Substitutions in a minibinder against methylmalonyl-CoA epimerase

The surface the binder covers is made of several loops, parts of two helices and a little strand, with charged, polar and nonpolar side chains close together. It belongs to methylmalonyl-CoA epimerase from an unclassified Candidatus Aminicenantes, and the sequence used may be one domain of the protein. Every structure and effect on binding here is a model's plausible estimate, and none is measured.

Target sequence: MSRIKGLDHIAVAVRDLEEALKIWQEKLGLILEKVEEVESEGIKVAHLRTPEGFTIELMTPLVSGSSLEKFLAQKGEGLHHLCFEVEDIDQWEEDLTSRGISFLPGYPKAGSRQTIIAFVHPRSMTGVLVEFAQPKGSK

Starting binder sequence: DDDVNVAGLSREEFRTWAENMLKSAEQLAAQGNYNAVHNLFRLALWPYLMLDEEAEDADMSDDDREFKEEKMEELMRGIARLLEEGERAQQ

Predicted complex (target, then binder):
Amino acid sequence: MSRIKGLDHIAVAVRDLEEALKIWQEKLGLILEKVEEVESEGIKVAHLRTPEGFTIELMTPLVSGSSLEKFLAQKGEGLHHLCFEVEDIDQWEEDLTSRGISFLPGYPKAGSRQTIIAFVHPRSMTGVLVEFAQPKGSK
Amino acid sequence: DDDVNVAGLSREEFRTWAENMLKSAEQLAAQGNYNAVHNLFRLALWPYLMLDEEAEDADMSDDDREFKEEKMEELMRGIARLLEEGERAQQ
């Protein structure tokens, strides 16, 4: 039963959340559903929804020296990661490991929006940072 | 303030850095300050993700790169265990 169920969100790193919302919400017309601070990740996230209900996350750093701040300094604003939903992240870890793909050290762990998450190193994903998320209460 | 300079640290300095980070995480976990433990995990994550690029840019030996990678993996796993244990204790 361990498979990708769908694309959960696309995350975009931004330097100034209010300025980014002028573009993504006001000019593109996406629906701002929620802004939350995610202490476990050290970020502030605006959740934008497309008409079909797909989520775009605009992420900005809350803490100095964070990995997101370093990303912005070295890579600039832009696409940060893709996230796929999985039903059972522990089983998914076993399946991926058997196929030669490992979660980053220390994952799975708790994520935003009541999820359990894991990342895979970009070198295993053709240079793309990929996240997997299991909604809590799934299974 | 806790930003590690992977290319600028010797092996011994890097080992000491990783040990001090884990020790700090253990102390914070013992105080119940799991938000700060999460912050320490995030501080290790970026250097880990950038290690290959930084090693190439600094002309770091394969042996040094592998040593530093191993220490970061041990650190991240150690901090994650503290977070997992803290989560379980709150049940």
């Amino acid at each position: 039963m361990s498979r990708i169920k769908g694309l959960d969100h696309i995350a975009v790193a931004v330097r100034d959340l209010e300025e980014a919302l002028k573009i993504w919400q006001e000019k593109l017309g996406l629906i701002l559903e929620k802004v939350e601070e995610v202490e476990s990740e050290g970020i502030k996230v605006a959740h934008l929804r497309t008409p079909e209900g797909f989520t775009i996350e605009l992420m900005t750093p809350l803490v100095s020296g964070s990995s997101l701040e370093k990303f912005l300094a070295q890579k600039g604003e832009g696409l940060h990661h893709l996230c796929f939903e999985v039903e059972d992240i522990d089983q998914w870890e076993e399946d991926l490991t058997s196929r030669g793909i490992s979660f980053l050290p220390g994952y799975p762990k708790a994520g935003s929006r009541q999820t359990i998450i894991a990342f895979v190193h970009p070198r295993s994903m053709t240079g793309v940072l990929v996240e997997f998320a299991q909604p809590k209460g799934s299974k | 303030d806790d930003d590690v300079n992977v290319a600028g640290l010797s092996r011994e300095e890097f080992r000491t850095w990783a040990e001090n980070m884990l020790k700090s995480a253990e102390q914070l976990a013992a105080q119940g300050n799991y938000n700060a433990v999460h912050n320490l995990f995030r501080l290790a994550l970026w250097p880990y993700l950038m290690l290959d690029e930084e090693a190439e840019d600094a002309d770091m030996s394969d042996d040094d790169r592998e040593f530093k990678e191993e220490k970061m993996e041990e650190l991240m796993r150690g901090i994650a265990r503290l977070l997992e244990e803290g989560e379980r204790a709150q049940q």

The binder has 91 residues, and the model cannot reliably place its starting version on the target. Each step alters the incumbent, the best design so far, and is compared with it.

Step 1. Changing alanine 80 to methionine, in the binder's third helix, appears to compromise predicted binding. The side chain grows longer, but neither version docks convincingly, so no contact explains the loss. Ala80 stays.

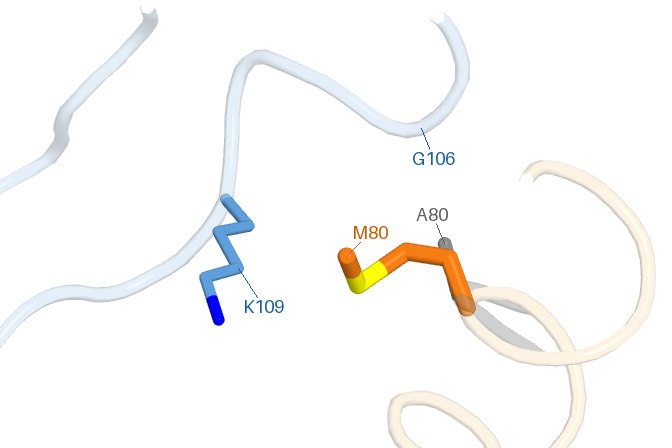
Alanine 80 to methionine near target Gly106 and Lys109, with the old side chain gray, the new one orange and target residues blue. Only one of the repeated predictions is pictured each time, with dashes for its possible hydrogen bonds; the text follows the consensus of the predictions, so the two can differ.

Step 2. With tyrosine 48 to phenylalanine in place in the second helix, predicted binding is about the same as the incumbent's. Removing the ring's hydroxyl leaves the placement uncertain, and Tyr48 is kept.

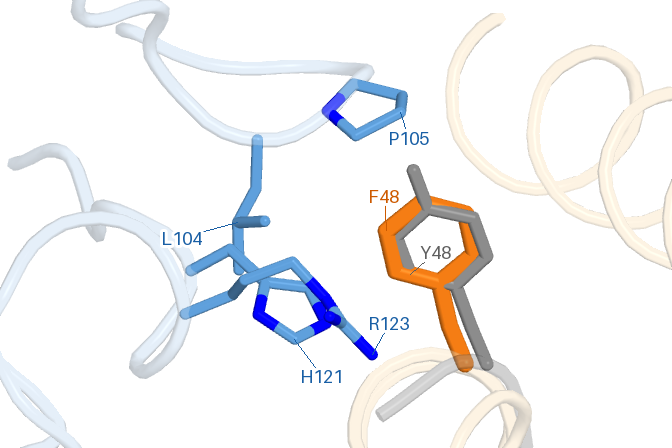
Tyrosine 48 to phenylalanine, with target Leu104, Pro105, His121 and Arg123.

Step 3. The glutamate 69 to lysine variant is computed to perform on par with the incumbent. This charge reversal in the third helix yields no dependable complex and is not retained.

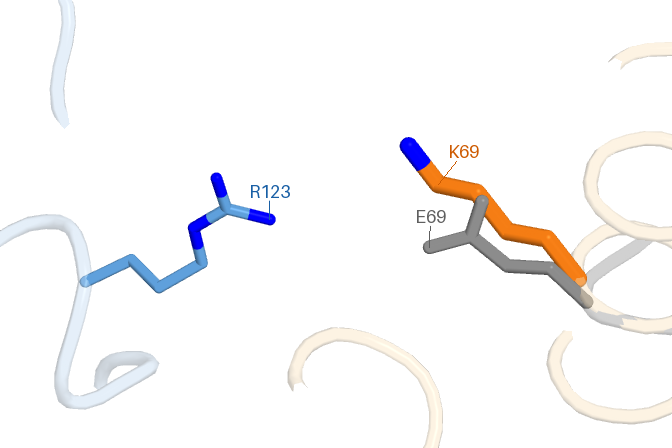
Glutamate 69 to lysine, with target Arg123.

Step 4. If you change methionine 50 to phenylalanine in the second helix, predicted binding goes down. A rigid ring replaces a flexible chain, but with both poses unresolved the cause is unclear. Met50 stays.

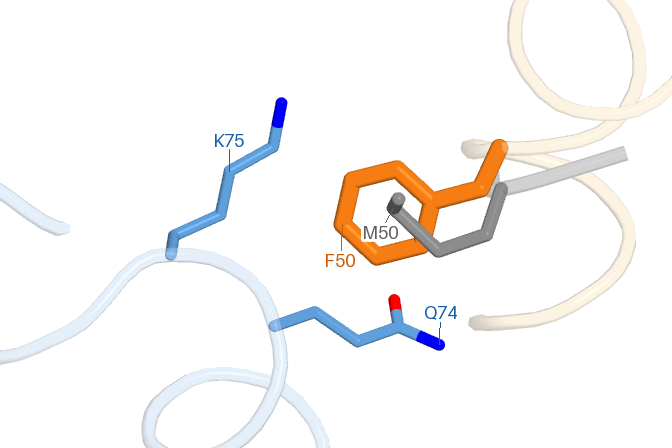
Methionine 50 to phenylalanine, with target Gln74 and Lys75.

Step 5. Tryptophan 46 to isoleucine: modelled binding deteriorates. This second-helix position trades a broad aromatic ring for a smaller, branched side chain, and there are no trustworthy contacts to compare. The substitution is dropped.

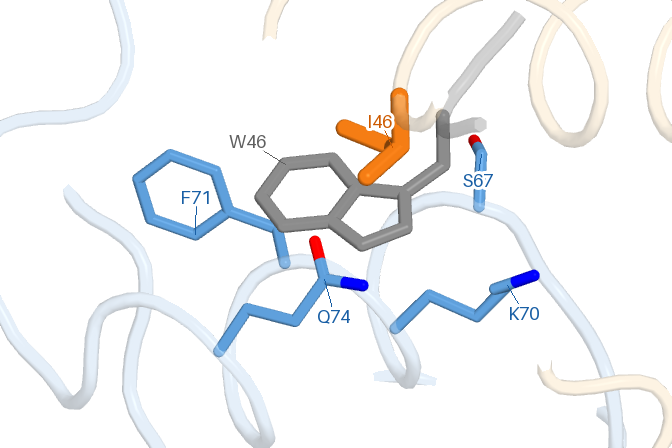
Tryptophan 46 to isoleucine, with target Ser67, Lys70, Phe71 and Gln74.

Step 6. Swap tryptophan 46 to glutamine and the design is expected to bind much like the incumbent. Glutamine also lacks the ring, so ring loss alone seems insufficient to explain the isoleucine result. The pose remains uncertain, and Trp46 stays.

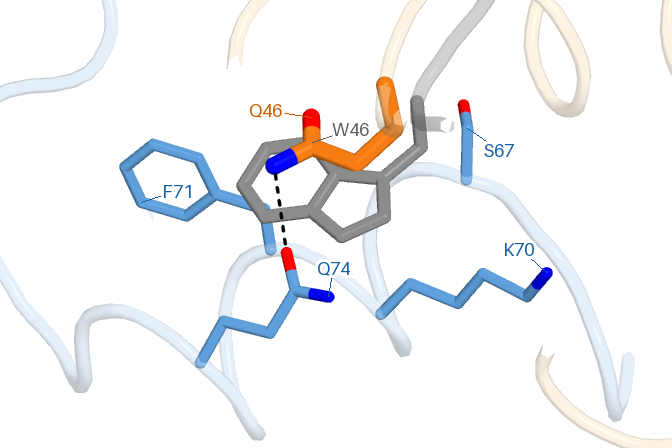
Tryptophan 46 to glutamine, with target Ser67, Lys70, Phe71 and Gln74.

Step 7. Together, arginine 42 to proline, leucine 45 to methionine and tryptophan 46 to phenylalanine appear neutral for predicted binding. These second-helix substitutions still give no settled placement, and their individual effects cannot be separated. None is kept.

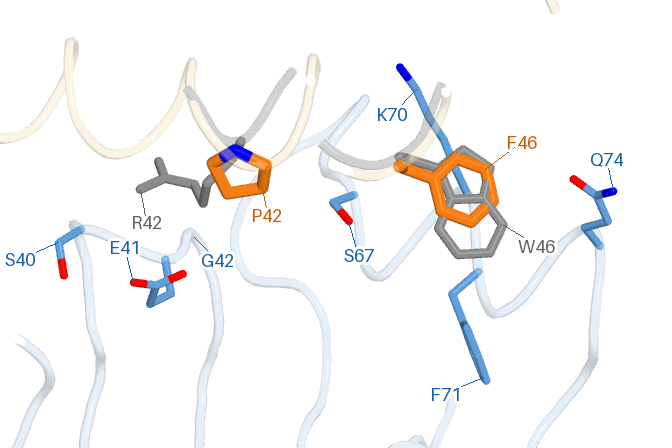
Tryptophan 46 to phenylalanine and arginine 42 to proline, with target residues including Glu41, Ser67, Lys70 and Phe71.

Step 8. With arginine 42 to leucine in place, predicted binding is far stronger than the incumbent's. The binder now docks in a defined way: Leu42 rests against target Glu41 and makes a backbone hydrogen bond to target Ser67. A compact nonpolar side chain probably fits here better than a long charged one, and leucine supports a helix where proline tends to disrupt it. This design becomes the incumbent.

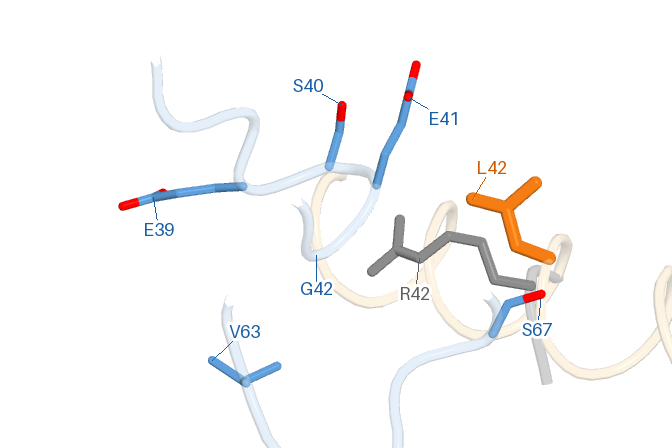
Arginine 42 to leucine, with target residues including Ser40, Glu41, Gly42 and Ser67.

Step 9. The proline 47 to aspartate variant is predicted to perform far better than the incumbent. Pro47, in the second helix, has no persistent partner, whereas Asp47 forms a salt bridge with target Lys70. Binder Leu45 also gains contact with target Tyr107. The charge pair probably helps, and removing proline may let the helix settle. Asp47 is carried forward.

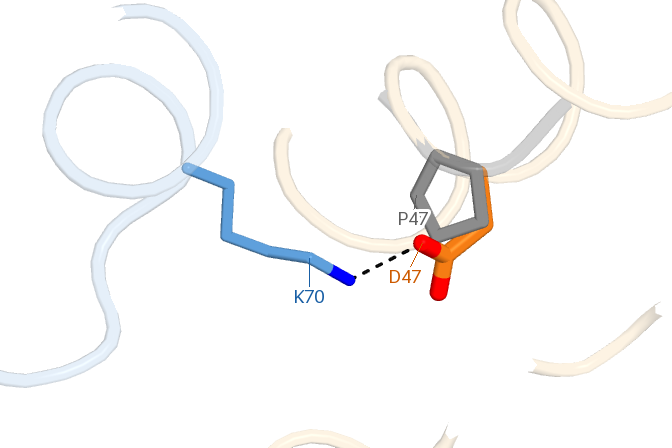
Proline 47 to aspartate, with target Lys70.

Step 10. If you change methionine 76 to isoleucine in the third helix, predicted binding stays put. Both side chains lie against target Pro105, which seems to accept either nonpolar shape. Binder Asn39 and Leu49 lose contact with target Glu41 and Leu129, respectively, at no apparent net cost. Met76 stays.

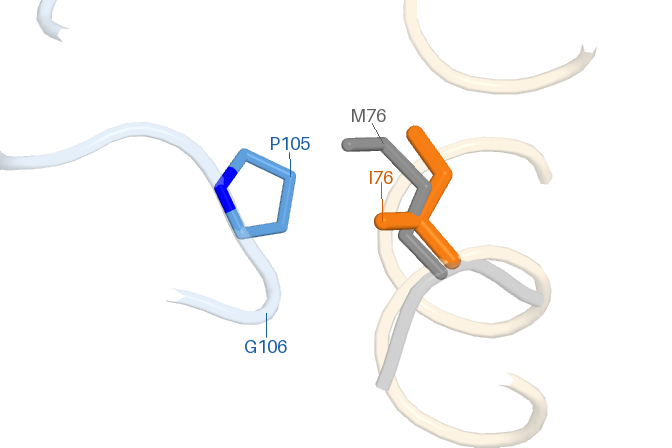
Methionine 76 to isoleucine, with target Pro105 and Gly106.

Step 11. Aspartate 52 to methionine: modelled binding deteriorates sharply. Asp52, in the second helix, forms a salt bridge with target Arg123. Met52 instead leans on target His121 and Arg123, with a backbone hydrogen bond to the latter, and binder Glu69 loses its own bridge to that arginine. Leaving Arg123 without either acidic partner plausibly outweighs the new contacts. The substitution is rejected.

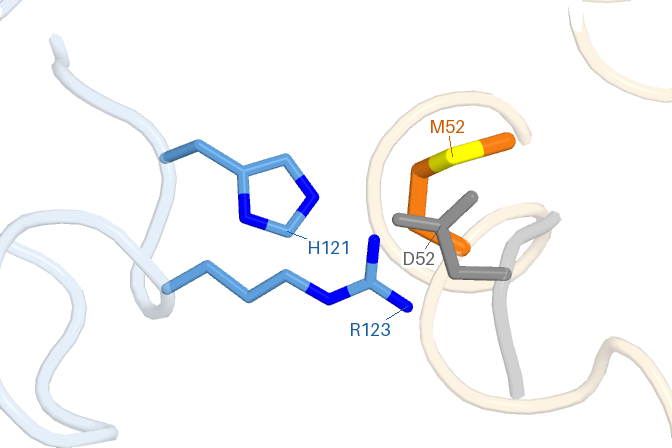
Aspartate 52 to methionine, with target His121 and Arg123.

Step 12. Swap in histidine 38 to asparagine, leucine 49 to valine and aspartate 52 to proline, all in the second helix, and the design is a stronger predicted binder. Asn38 preserves the histidine's contact with target Ser40 and its hydrogen bonds to that residue's backbone and to target Lys109. Leu49 lay against target Leu104, His121 and Leu129, while the shorter Val49 touches target Pro122 and makes a backbone hydrogen bond to His121. Pro52 sits against target His121 and Arg123. The bridges from binder Asp52 and Glu69 to Arg123 disappear, but binder Glu56 supplies a new one, which may be why losing the aspartate is tolerated here. Binder Leu83 also reaches target Lys109, while binder Leu43 leaves target Lys70. No single substitution can take the credit, and all three enter the incumbent.

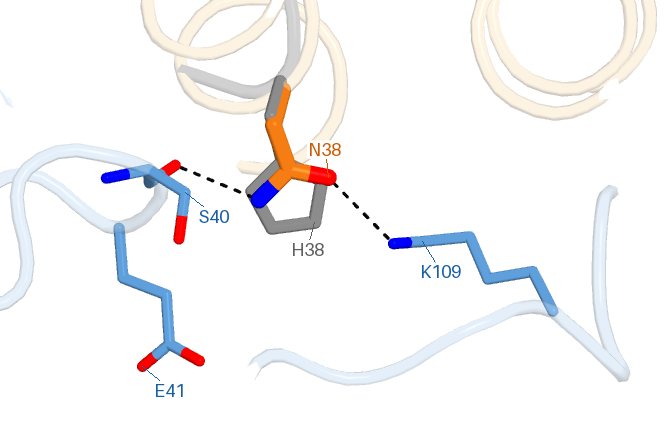
Histidine 38 to asparagine, with target Ser40, Glu41 and Lys109.

Step 13. Changing asparagine 35 to aspartate in the second helix appears neutral for predicted binding. Contact with target Glu39 and Ser40 persists, but a hydrogen bond to Glu39 gives way to two neighboring negative charges. The contacts do not show why this is tolerated. Asn35 stays.

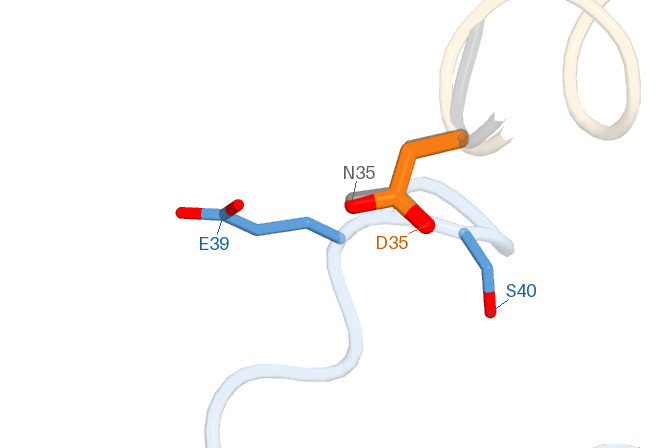
Asparagine 35 to aspartate, with target Glu39 and Ser40.

Step 14. With asparagine 35 to arginine in place, predicted binding is far weaker than the incumbent's. Arg35 still touches target Glu39 and Ser40 and replaces the hydrogen bond with a salt bridge to Glu39, but binder Asn39 loses contact with target Glu41. Since aspartate is tolerated, size seems to matter more than charge beside this loop. The arginine is discarded.

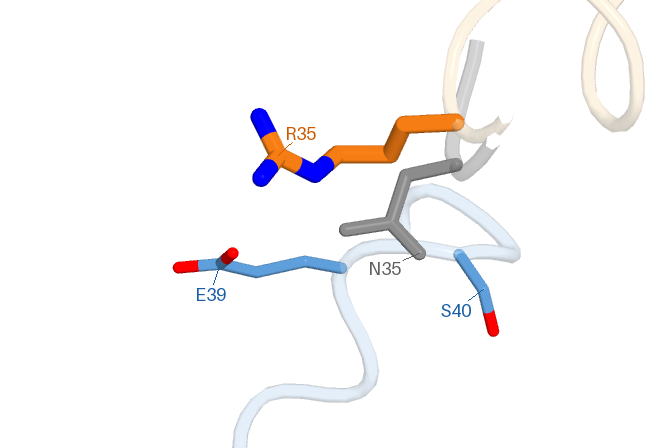
Asparagine 35 to arginine, with target Glu39 and Ser40.

Step 15. The glutamate 53 to aspartate variant is computed to perform on par with the incumbent. The shorter acid, in the second helix, switches its salt bridge from target Lys75 to target Arg123, apparently an even trade. Glu53 is kept.

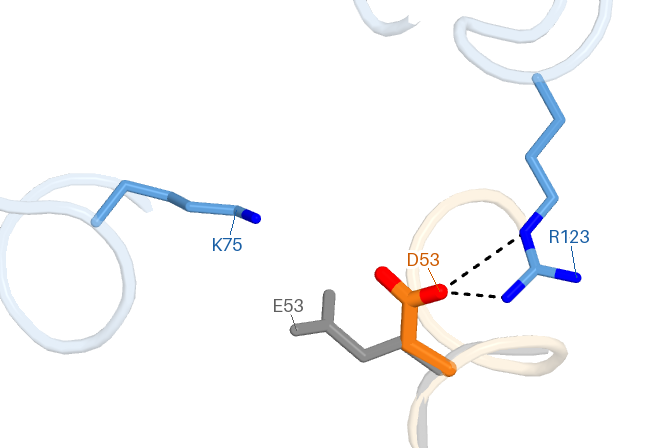
Glutamate 53 to aspartate, with target Lys75 and Arg123.

Step 16. If you change aspartate 3 to threonine, asparagine 39 to leucine and tryptophan 46 to phenylalanine, predicted binding drops steeply. Thr3, in a binder loop, settles against target Lys70, which the aspartate only grazed. Leu39, in the second helix, touches target Ser40 and Glu41 but cannot make the asparagine's hydrogen bonds to the backbone of target Glu39, Ser40 and Gly42. Phe46 still meets target Lys70, Phe71 and Gln74, but lacks the tryptophan's hydrogen bond to Gln74 and its contact with target Lys75. Binder Leu42 also loses its bond to target Ser67, and binder Pro52 its contact with target Arg123. The missing hydrogen bonds are a likely cause, though no one substitution can be blamed. All three are dropped.

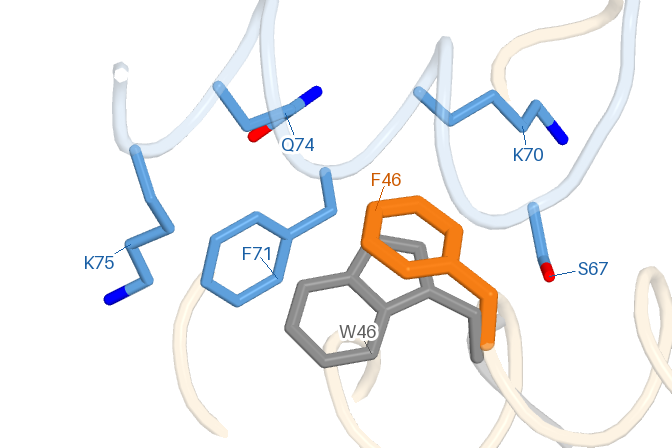
Tryptophan 46 to phenylalanine, with target Ser67, Lys70, Phe71, Gln74 and Lys75.

Step 17. Proline 52 to valine: modelled binding deteriorates. Both residues touch target His121 and Arg123. Binder Val49 gains packing against His121, while binder Asn39 slips off target Glu41. These small shifts explain little, though proline's rigid backbone may help position this stretch. Pro52 stays.

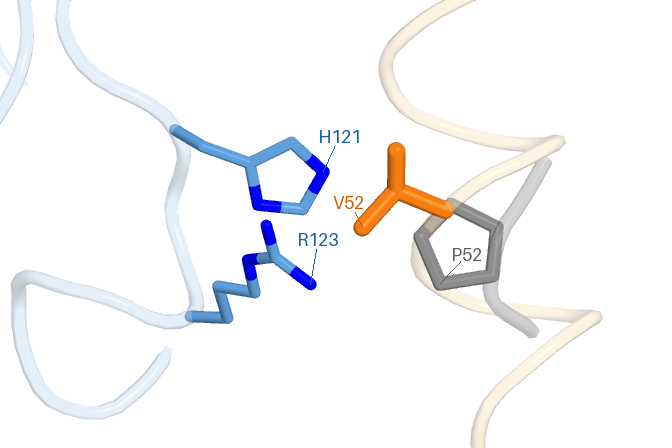
Proline 52 to valine, with target His121 and Arg123.

Step 18. Swap alanine 58 to isoleucine in the second helix and the design is expected to bind much like the incumbent. Neither residue has a lasting target contact, so the added bulk presumably has nothing to grip. Ala58 stays.

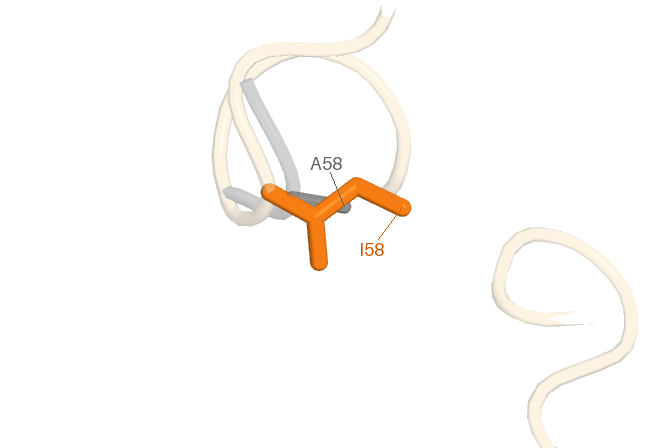
Alanine 58 to isoleucine, with no target residue close enough to be drawn.

The best design overall comes from step 12, with Asn38, Leu42, Asp47, Val49 and Pro52 in place of the starting residues. It has a confidently modelled interface and is predicted to bind far better than the start.

Final binder sequence: DDDVNVAGLSREEFRTWAENMLKSAEQLAAQGNYNAVNNLFLLALWDYVMLPEEAEDADMSDDDREFKEEKMEELMRGIARLLEEGERAQQ

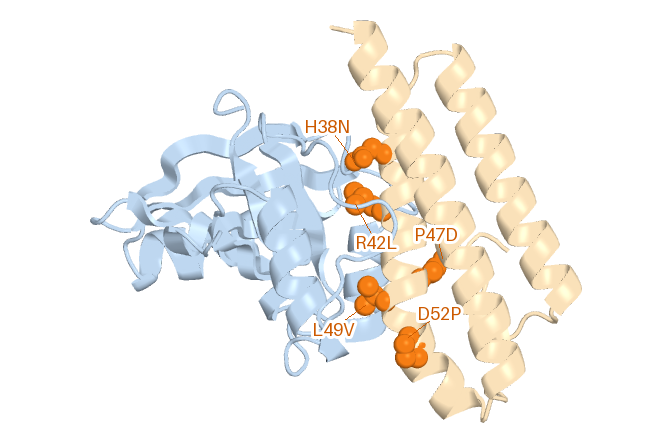
The final complex, with the target pale blue, the binder pale orange and side chains that differ from the start as orange spheres.

For this target, the predictions favor an interface carried mainly by the binder's second helix. The clearest gains come from leucine at 42, beside target Glu41 and Ser67, and aspartate at 47, opposite target Lys70. Modest polar side chains at 35, 38 and 39 suit the target's Glu39 to Gly42 stretch, and Trp46 offers both a broad ring and a hydrogen bond along the target's Lys70 to Lys75 face. Binder Phe41, Leu45 and Tyr48, with third-helix Met76 and Ala80, supply nonpolar cover for the target loop from Leu104 to Lys109. Val49 and Pro52 fit the target's His121 to Arg123 segment, while acids at binder positions 53, 56 and 87 pair with target Lys75, Arg123 and Lys136. Several of these contacts are never tested alone.

The predictions argue against arginine at binder position 35 or 42, methionine or valine at 52, and leaving target Arg123 without an acidic partner. More tentatively, they disfavor giving up the hydrogen bonds of Asn39 and Trp46 together. Isoleucine at 46, phenylalanine at 50 and methionine at 80 also fare worse, but only in designs whose placement is uncertain.